The nanobody studied here covers a mostly loop-built face of ATPase P from Betaproteobacteria, a target whose sequence may be only one domain of the full protein. The structures and outcomes below are all computed: each effect is a model's judgment of a predicted interface, and no experiment has tested it.

Target sequence: MTVCEFGIIGMRDEQCLRTVTNAIQDLPGITHVEITLASGRATIEFGTFVSEADIRQAVEDAGFATE

Starting nanobody: QVQLVESGGGSVQAGGSLRLSCAASGNTFSIALLGWFRQAPGKEREGVAALKVKTGKAYYADSVKGRFTVSLDNAKNTVYLQMNSLKPEDTALYYCAAILRDNIRGGKSEDNFGYWGQGTQVTVSA

Predicted structure:
């Protein structure tokens, strides 16, 4: 079980939050997703099917930058 | 109601290749995610590769990226794991597992894989 934290830029409302959350949860092996709209912070727990880079890419593919 | 049966395991020298097969039967149309897991002696089981059936998108553990390829033959209801450039560290019991479309609620975590094969042994000698 691995945990990563990163920032997501450009989420303006609950629809943006749902879009990003769904994009991450669609990846195999995600066990926990916690994203705060106000801060843009994400905390993700995941297994070995994916890496932090895969998670960040899913967010970026959904239209939001990561830092 | 899905049954999974692995085959294709065996012994090979380091640098060699093997192709594992996972034949699915029963309500196979409902399979949403197929995964390959492995467990070496004394270690926890780990995800190796996963394939989203609808899109064909594949994911790989960092330890196997560039060496392993997962694929699906829908006509045969069989998922394959092509393992190239094998290393002694790849020695493990390999399992095929599935999440059905109706059981995706709560994500695609390892705990959500509800259907498992009995495993096929892969042994890689130095």
């Amino acid at each position: 079980m691995t945990v990563c934290e990163f920032g997501i830029i450009g989420m303006r409302d609950e629809q943006c939050l749902r879009t990003v959350t769904n994009a991450i949860q669609d990846l195999p092996g995600i066990t926990h997703v916690e994203i705060t709209l106000a801060s843009g912070r994400a905390t993700i727990e995941f297994g070995t099917f994916v890496s932090e880079a895969d998670i960040r890419q899913a967010v970026e593919d959904a239209g939001f930058a990561t830092e | 109601q899905v049954q999974l049966v692995e085959s294709g395991g065996g012994s090979v020298q380091a640098g060699g290749s093997l192709r594992l097969s996972c034949a699915a039967s029963g309500n196979t149309f409902s399979i949403a995610l197929l995964g390959w897991f492995r467990q070496a002696p004394g270690k926890e089981r780990e995800g190796v590769a996963a394939l989203k059936v609808k899109t064909g998108k594949a994911y790989y553990a960092d330890s196997v990226k560039g060496r392993f390829t997962v694929s699906l033959d829908n006509a045969k209801n069989t998922v394959y794991l092509q393992m190239n450039s094998l290393k002694p560290e790849d020695t493990a019991l390999y399992y095929c597992a599935a999440i059905l479309r109706d059981n995706i609620r709560g994500g695609k975590s390892e705990d959500n894989f509800g259907y498992w094969g009995q495993g096929t042994q892969v042994t890689v000698s130095a």

On the target, the covered surface has a greasy centre formed by L27, P28, F49 and V50, with G29 and I30 beside it. Acidic D26 and D54 lie in helices, as does polar Q25, while G47, T48 and S51 complete the loops.

In the starting model, the binder's CDR2 brings A50 and Y59 to the greasy centre, and its K52 forms a salt bridge with target D26. L33 in CDR1 rests on P28, and F113 in CDR3 covers F49. K108, also in CDR3, reaches D26 and G29. The framework helps too: F37 meets F49, the backbones of G47 and Y60 hydrogen-bond to T48 and F49, A61 sits against T48, and K65 pairs with D54.

## Round 1: positions 56, 102 and 108

The mutations are G to R at position 56 in CDR2, and D to E at 102 and K to Y at 108 in CDR3. G56 and D102 have no steady contact with the target. K108 lies against D26, forms a salt bridge and a side-chain hydrogen bond with it, and shares a backbone hydrogen bond with G29.

The trio ranks better than the start and is carried forward as the running best. Y108 gives up the charge pairing but still covers D26 and keeps the G29 backbone bond. R56 and E102 remain without steady contacts, and L33 loosens from P28. One possible reason is that K52 already supplies D26 with a positive partner, leaving position 108 free to offer an aromatic surface. The three changes are not separated, so none can claim the gain.

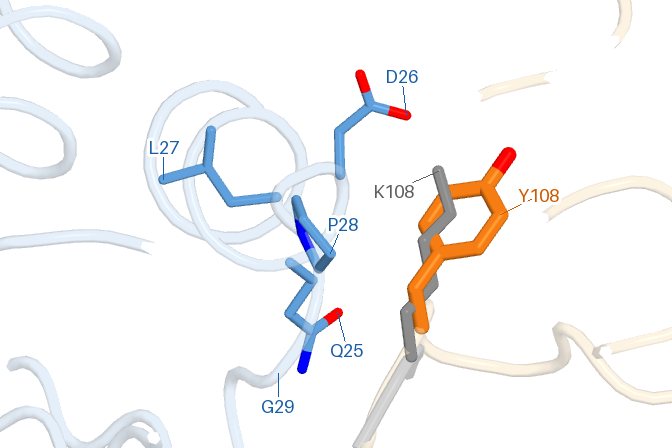
K to Y at position 108, with the old side chain in gray, the new one in orange and target residues Q25, D26, L27, P28 and G29 in blue. Here and below, any dashes link polar atoms that lie close in one sampled model; only those that persist from model to model count as bonds in the text.

## Round 2: positions 50, 106 and 107

Here A becomes S at position 50 in CDR2, while G becomes Y at 106 and D at 107 in CDR3. A50 sits against P28 and F49. The two glycines only graze Q25.

This version ranks far worse, and the running best stays. In the model S50 keeps F49 but loses P28, while Y106 and D107 still do no more than brush Q25. A new backbone hydrogen bond between A61 and T48 does not rescue the ranking. Serine's polar hydroxyl may suit the greasy P28 less well than alanine's methyl, though the CDR3 changes could also be to blame.

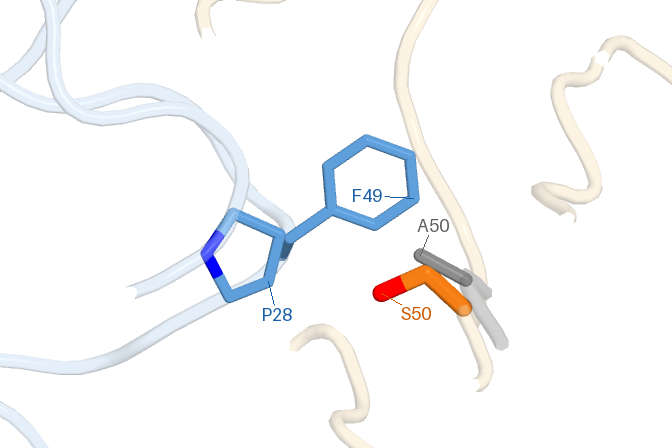
A to S at position 50, shown with target residues P28 and F49.

## Round 3: positions 107, 109 and 110

Three neighbours in CDR3 change: G to A at 107, S to A at 109 and E to V at 110. G107 lies at the edge of Q25, S109 makes light contact with G29, I30 and T31, and E110 rests against F49 in the running best.

The modelled interface deteriorates sharply, so the set is dropped. V110 leaves F49 and only skims G29, A109 keeps just a light touch on I30, and A107 stays near Q25 as before. The lost cover over F49 is a plausible cause, but the round cannot isolate it.

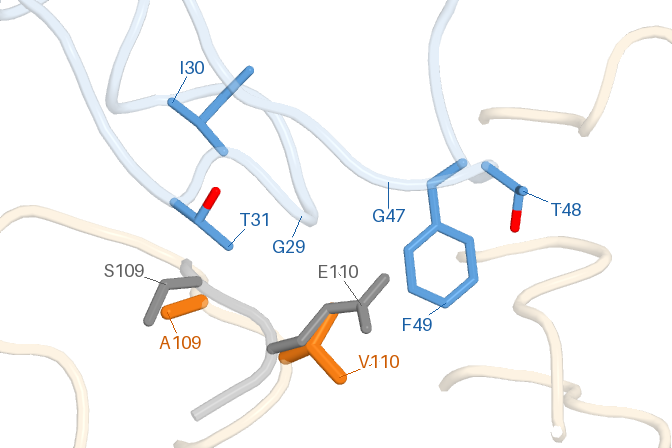
E to V at position 110 and S to A at position 109, near target residues G29, I30, T31, G47, T48 and F49.

## Round 4: positions 59, 106 and 113

Y changes to T at position 59 in CDR2, G to K at 106 in CDR3 and F to L at 113, also in CDR3. Y59 spreads over L27, P28 and V50, G106 grazes Q25, and F113 covers F49.

By the model, this variant is much less likely to bind, and the running best is unchanged. The prediction no longer settles on a placement for the binder, so new contacts cannot be read. Both Y59T and F113L remove an aromatic ring from the greasy centre, which may be part of the problem.

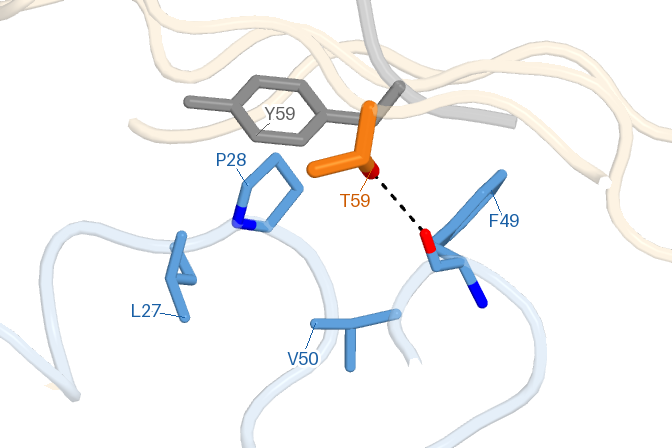
Y to T at position 59, facing target residues L27, P28, F49 and V50.

## Round 5: positions 108, 110 and 113

All three mutations fall in CDR3: Y to I at 108, E to L at 110 and F to E at 113. Y108 covers D26 and holds the backbone bond to G29, while E110 and F113 both lie against F49.

The combination is expected to hurt badly and is not kept. No reliable docking emerges, so the replacements' contacts are unknown. F113E would set a charged group where a ring had covered greasy F49, a likely mismatch, but the other two changes may share the blame.

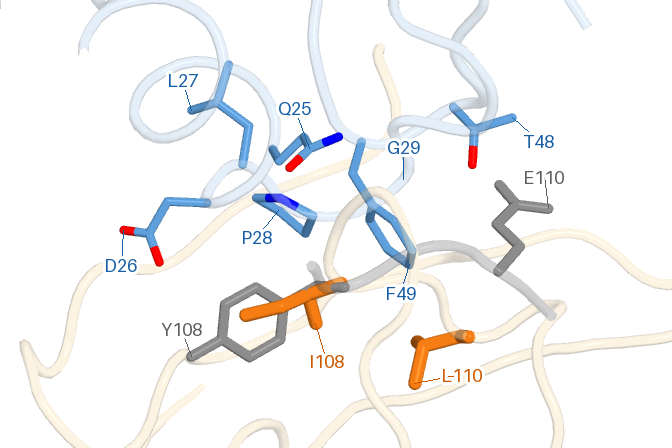
Y to I at position 108 and E to L at position 110, near target residues Q25, D26, L27, P28, G29, T48 and F49.

## Round 6: positions 59, 106 and 110

Now Y becomes L at position 59 in CDR2, and in CDR3 G becomes H at 106 and E becomes Y at 110. The old Y59 lies over L27, P28 and V50, G106 is at the fringe of Q25, and E110 sits on F49.

The result is expected to be a far weaker binder, leaving the running best in place. The model offers no trustworthy pose. L59 stays greasy but lacks tyrosine's ring and hydroxyl, so greasiness alone may not be enough there. The bundle leaves this open.

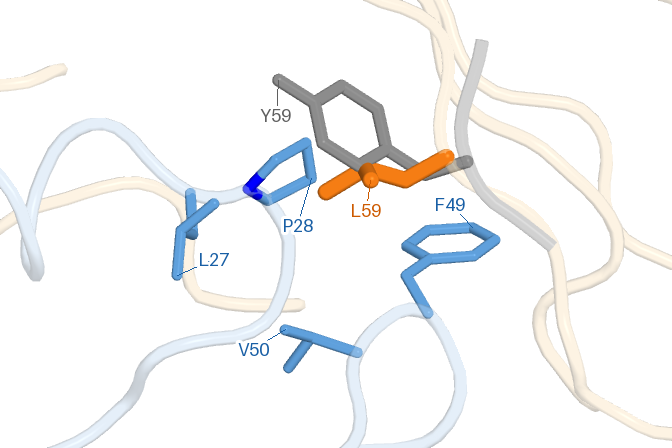
Y to L at position 59, beside target residues L27, P28, F49 and V50.

## Round 7: positions 109, 110 and 113

CDR3 takes S to I at 109, E to M at 110 and F to Y at 113. S109 lightly meets G29, I30 and T31, whereas E110 and F113 share F49.

Again the variant ranks far worse and is set aside. Its binding position is too uncertain to describe. Y113 keeps an aromatic ring, so loss of aromaticity cannot explain this drop, and the available contacts do not show which mutation matters.

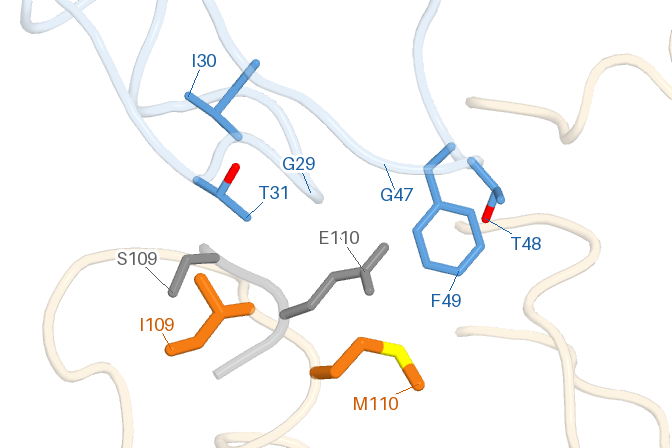
E to M at position 110 and S to I at position 109, with target residues G29, I30, T31, G47, T48 and F49.

## Round 8: positions 99, 104 and 109

I changes to M at 99, I to V at 104 and S to A at 109, all in CDR3. I99 and I104 have no steady target contact, and S109 touches G29, I30 and T31 only lightly.

The modelled interface improves, and this version becomes the running best. M99 and V104 still make no steady contact, while A109 stays close to G29 and I30 but leaves T31. The contacts do not explain the gain. They do suggest that S109A, also present in round 3, is not damaging in every setting.

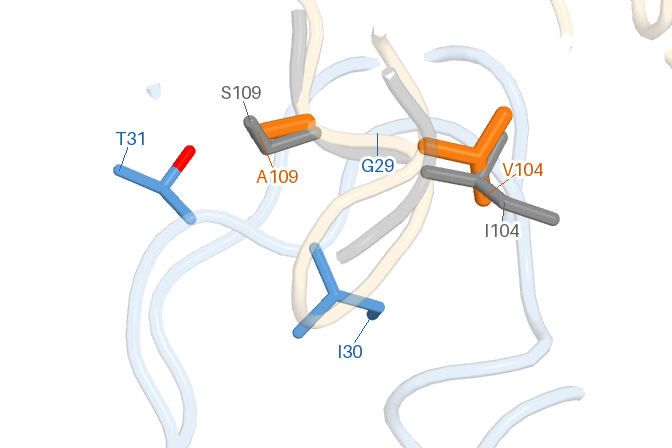
S to A at position 109 and I to V at position 104, shown with target residues G29, I30 and T31.

## Round 9: positions 33, 109 and 110

L becomes F at position 33 in CDR1, and in CDR3 A becomes L at 109 and E becomes K at 110. L33 has a slight contact with P28, A109 lies near G29 and I30, and E110 rests on F49.

Despite some fuller contacts, the variant ranks far worse and is not carried forward. The whole pose shifts. F33 now covers D26, L27 and P28, L109 meets Q25, and K110 moves to the edge of I30 and T31. Y59 gains F49 and V50, and Y108 gains H32. In exchange, K52 loses its hydrogen bond to the D26 backbone, Y60 its backbone bond to F49, and K65 its salt bridge with D54. Those polar losses probably outweigh the added greasy contact.

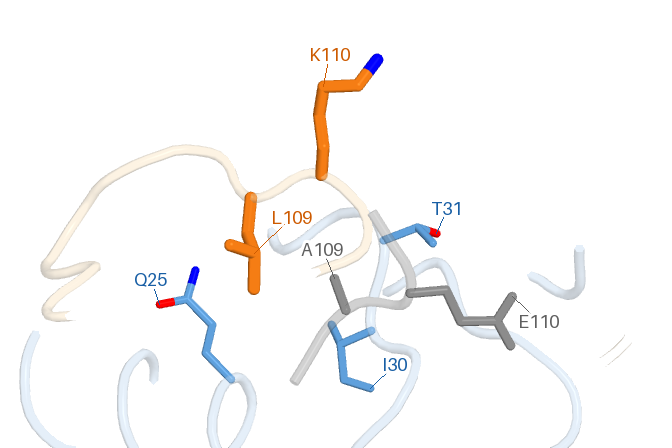
A to L at position 109 and E to K at position 110, with the old binder laid onto the new pose and target residues Q25, I30 and T31 drawn.

## Round 10: positions 33, 35 and 108

The CDR1 mutations are L to I at 33 and G to D at 35, joined by Y to V at 108 in CDR3. L33 is only near P28, G35 has no steady contact, and Y108 covers D26 while bonding through its backbone to G29.

The model considers this version much less likely to bind, so the running best remains. It finds no dependable pose. V108 is smaller and lacks the aromatic ring that covers D26, a possible weakness, though G35D may also contribute.

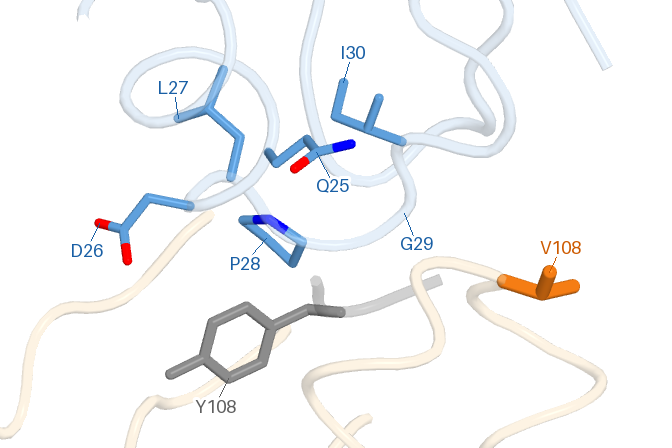
Y to V at position 108, laid onto the earlier design's pose with target residues Q25, D26, L27, P28, G29 and I30.

## Round 11: positions 35, 107 and 113

G becomes I at position 35 in CDR1, while G becomes T at 107 and F becomes V at 113 in CDR3. G35 stands clear of steady target contact, G107 brushes Q25, and F113 covers F49.

A large drop in ranking follows, and nothing is kept. The modelled placement is unreliable. V113 offers F49 a smaller surface without a ring, a reasonable but unproven source of trouble.

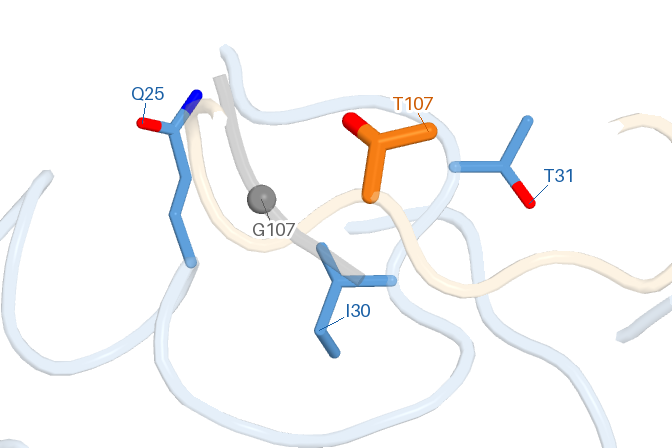
G to T at position 107, laid onto the earlier design's pose near target residues Q25, I30 and T31.

## Round 12: positions 59, 108 and 110

This round changes Y to K at 59 in CDR2, and Y to D at 108 and E to D at 110 in CDR3. In the current running best Y59 sits mainly on P28. Y108 lies over D26 with its backbone bonded to G29, and E110 meets F49.

The variant is expected to be a much weaker binder and is rejected. No settled pose is available. D108 would place a negative charge close to negative D26, so repulsion is a likely contributor. Y59K and E110D remain possible contributors as well.

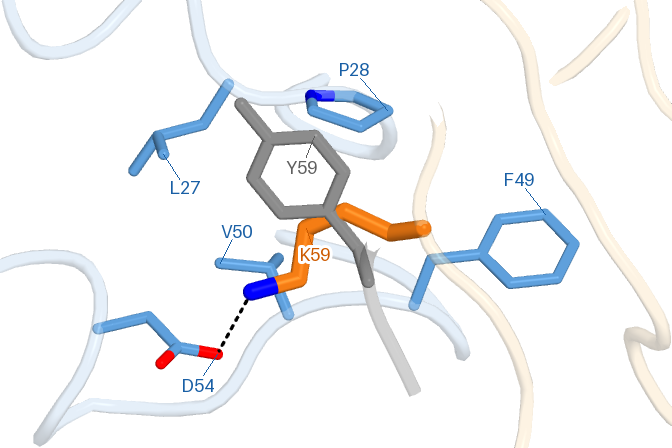
Y to K at position 59, with target residues L27, P28, F49, V50 and D54.

## Round 13: positions 35, 59 and 108

G changes to R at position 35 in CDR1, Y to A at 59 in CDR2 and Y to R at 108 in CDR3. G35 has no steady partner, Y59 rests on P28, and Y108 covers D26 and bonds to G29 through the backbone.

These mutations are expected to hurt severely, and the running best stands. The binder's position cannot be assigned with confidence. A59 removes most of the side chain facing P28, which may cost greasy contact. R108 has a charge opposite to D26, yet that does not save the combination.

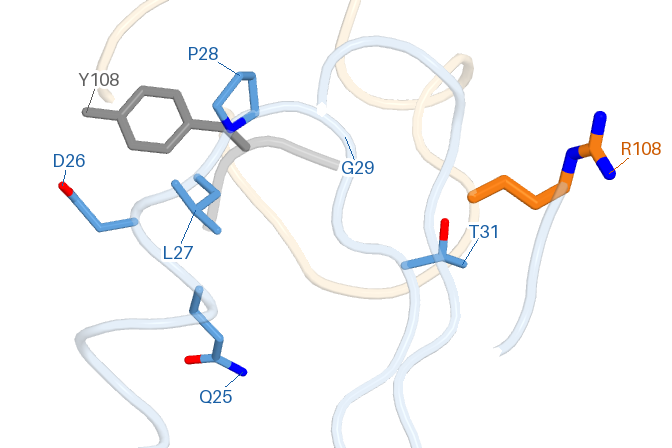
Y to R at position 108, laid onto the earlier design's pose with target residues Q25, D26, L27, P28, G29 and T31.

## Round 14: positions 33, 106 and 113

L becomes P at position 33 in CDR1, and G becomes I at 106 and F becomes W at 113 in CDR3. L33 lightly meets P28, G106 sits at the margin of Q25, and F113 covers F49.

The ranking falls far below the running best, which is retained. The prediction gives no firm placement. W113 is still aromatic, though larger than phenylalanine, so the contacts cannot say whether its size, L33P or G106I causes the fall.

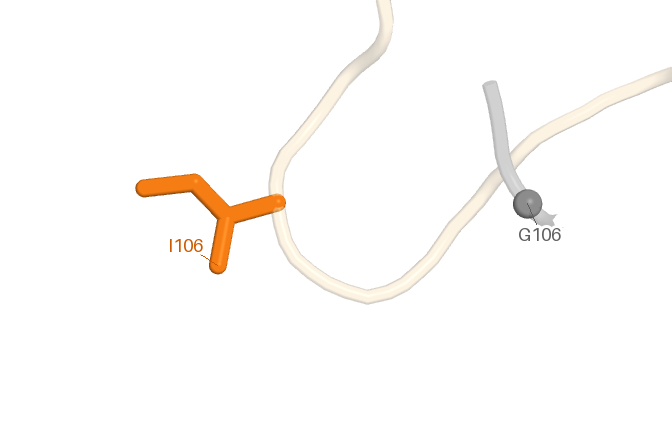
G to I at position 106, laid onto the earlier design's pose, where no target residue is close enough to be drawn.

## Round 15: positions 59, 107 and 108

Y turns to F at position 59 in CDR2, with G to S at 107 and Y to G at 108 in CDR3. Y59 sits on P28, G107 grazes Q25, and Y108 covers D26 and shares the backbone bond with G29.

The modelled interface deteriorates greatly, and the mutations are discarded. This time the contacts can be read. F59 covers L27, P28 and V50, and S107 lightly reaches Q25, L27, G29 and I30. G108, however, loses both D26 and the G29 bond, keeping only faint contact with P28, G29 and F49, while E110 leaves F49. Glycine has no side chain to cover D26, so Y108G is a likely contributor.

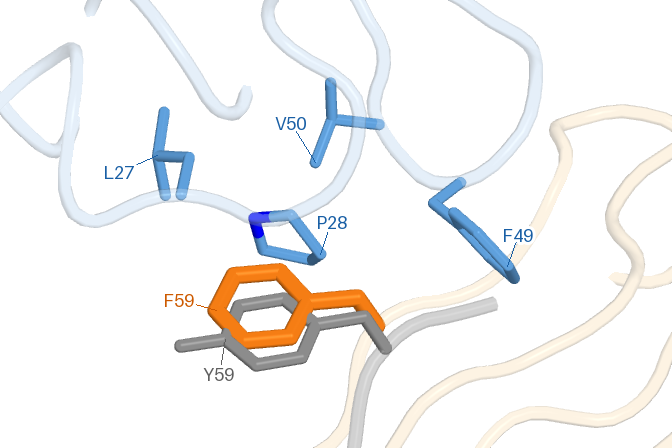
Y to F at position 59, beside target residues L27, P28, F49 and V50.

## Round 16: positions 35, 59 and 108

The mutations are G to P at 35 in CDR1, Y to F at 59 in CDR2 and Y to P at 108 in CDR3. G35 lacks a steady contact, Y59 lies on P28, and Y108 holds its place over D26 and beside G29.

By the model, binding becomes much less likely, and the running best is kept. No pose is dependable enough to show new contacts. P108 lacks tyrosine's aromatic ring, which may weaken the cover over D26, but G35P could matter just as much.

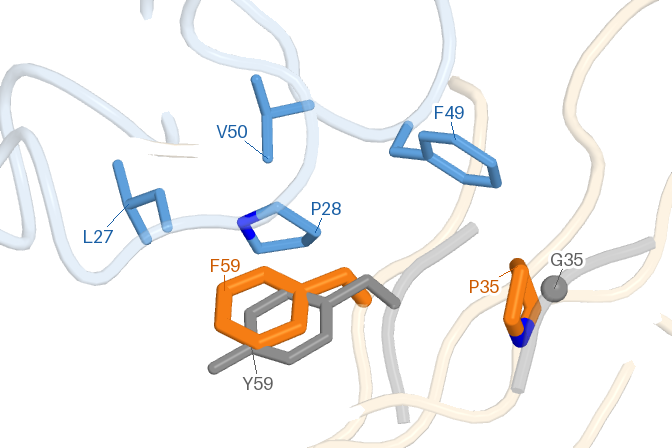
Y to F at position 59 and G to P at position 35, with target residues L27, P28, F49 and V50.

## What this target wants

The overall best is the version from round 8. It combines G56R, D102E and K108Y with I99M, I104V and S109A, and it ranks far better than the start.

Final nanobody: QVQLVESGGGSVQAGGSLRLSCAASGNTFSIALLGWFRQAPGKEREGVAALKVKTRKAYYADSVKGRFTVSLDNAKNTVYLQMNSLKPEDTALYYCAAMLRENVRGGYAEDNFGYWGQGTQVTVSA

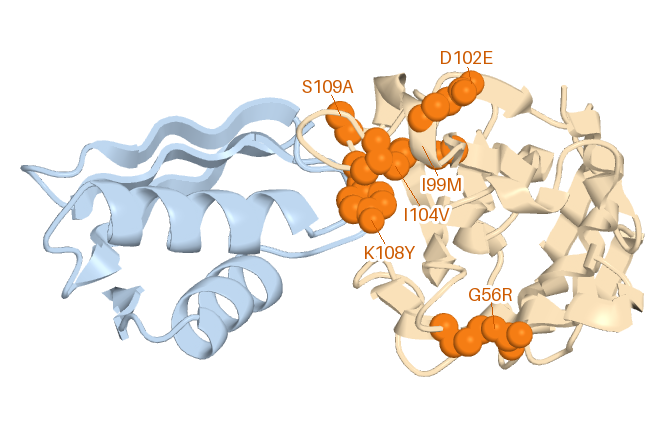
The whole final complex, with the target in pale blue, the binder in pale orange and the side chains that differ from the start as orange spheres.

The predictions favor a binder that covers the greasy P28 and F49 while holding the acidic residues at the rim. For the rim, K52 pairs with D26 and K65 with D54. Neither lysine is varied, so their value is inferred from contacts, with some support from round 9, where weakened polar contacts accompany a large loss.

At position 108, tyrosine is the favored side chain: it covers D26 while its backbone meets G29. Isoleucine, valine, aspartate, arginine, glycine and proline all appear in losing combinations, and a negative charge there looks especially unsuitable.

Position 59 favors tyrosine over P28. Threonine, leucine, lysine, alanine and phenylalanine never appear in an improved design, although F59 can still make good greasy contact. Position 113 favors phenylalanine on F49, and even tyrosine and tryptophan fail in their combinations. E110 also lies on F49, and none of its tested replacements comes through. Small, nonpolar A50 fits between P28 and F49, with serine the only alternative tried.

The predictions also favor leaving glycine at 35, 106 and 107, and leucine at 33, but these positions are always changed alongside others, so the evidence is tentative. Position 109 accepts alanine, while isoleucine and leucine occur only in losing sets. The changes at 56, 99, 102 and 104 travel with improvements without touching the target steadily, so their separate effects remain unknown. The framework contacts from F37, G47, Y60 and A61 are untested but persist in the final model, which makes them sensible to preserve.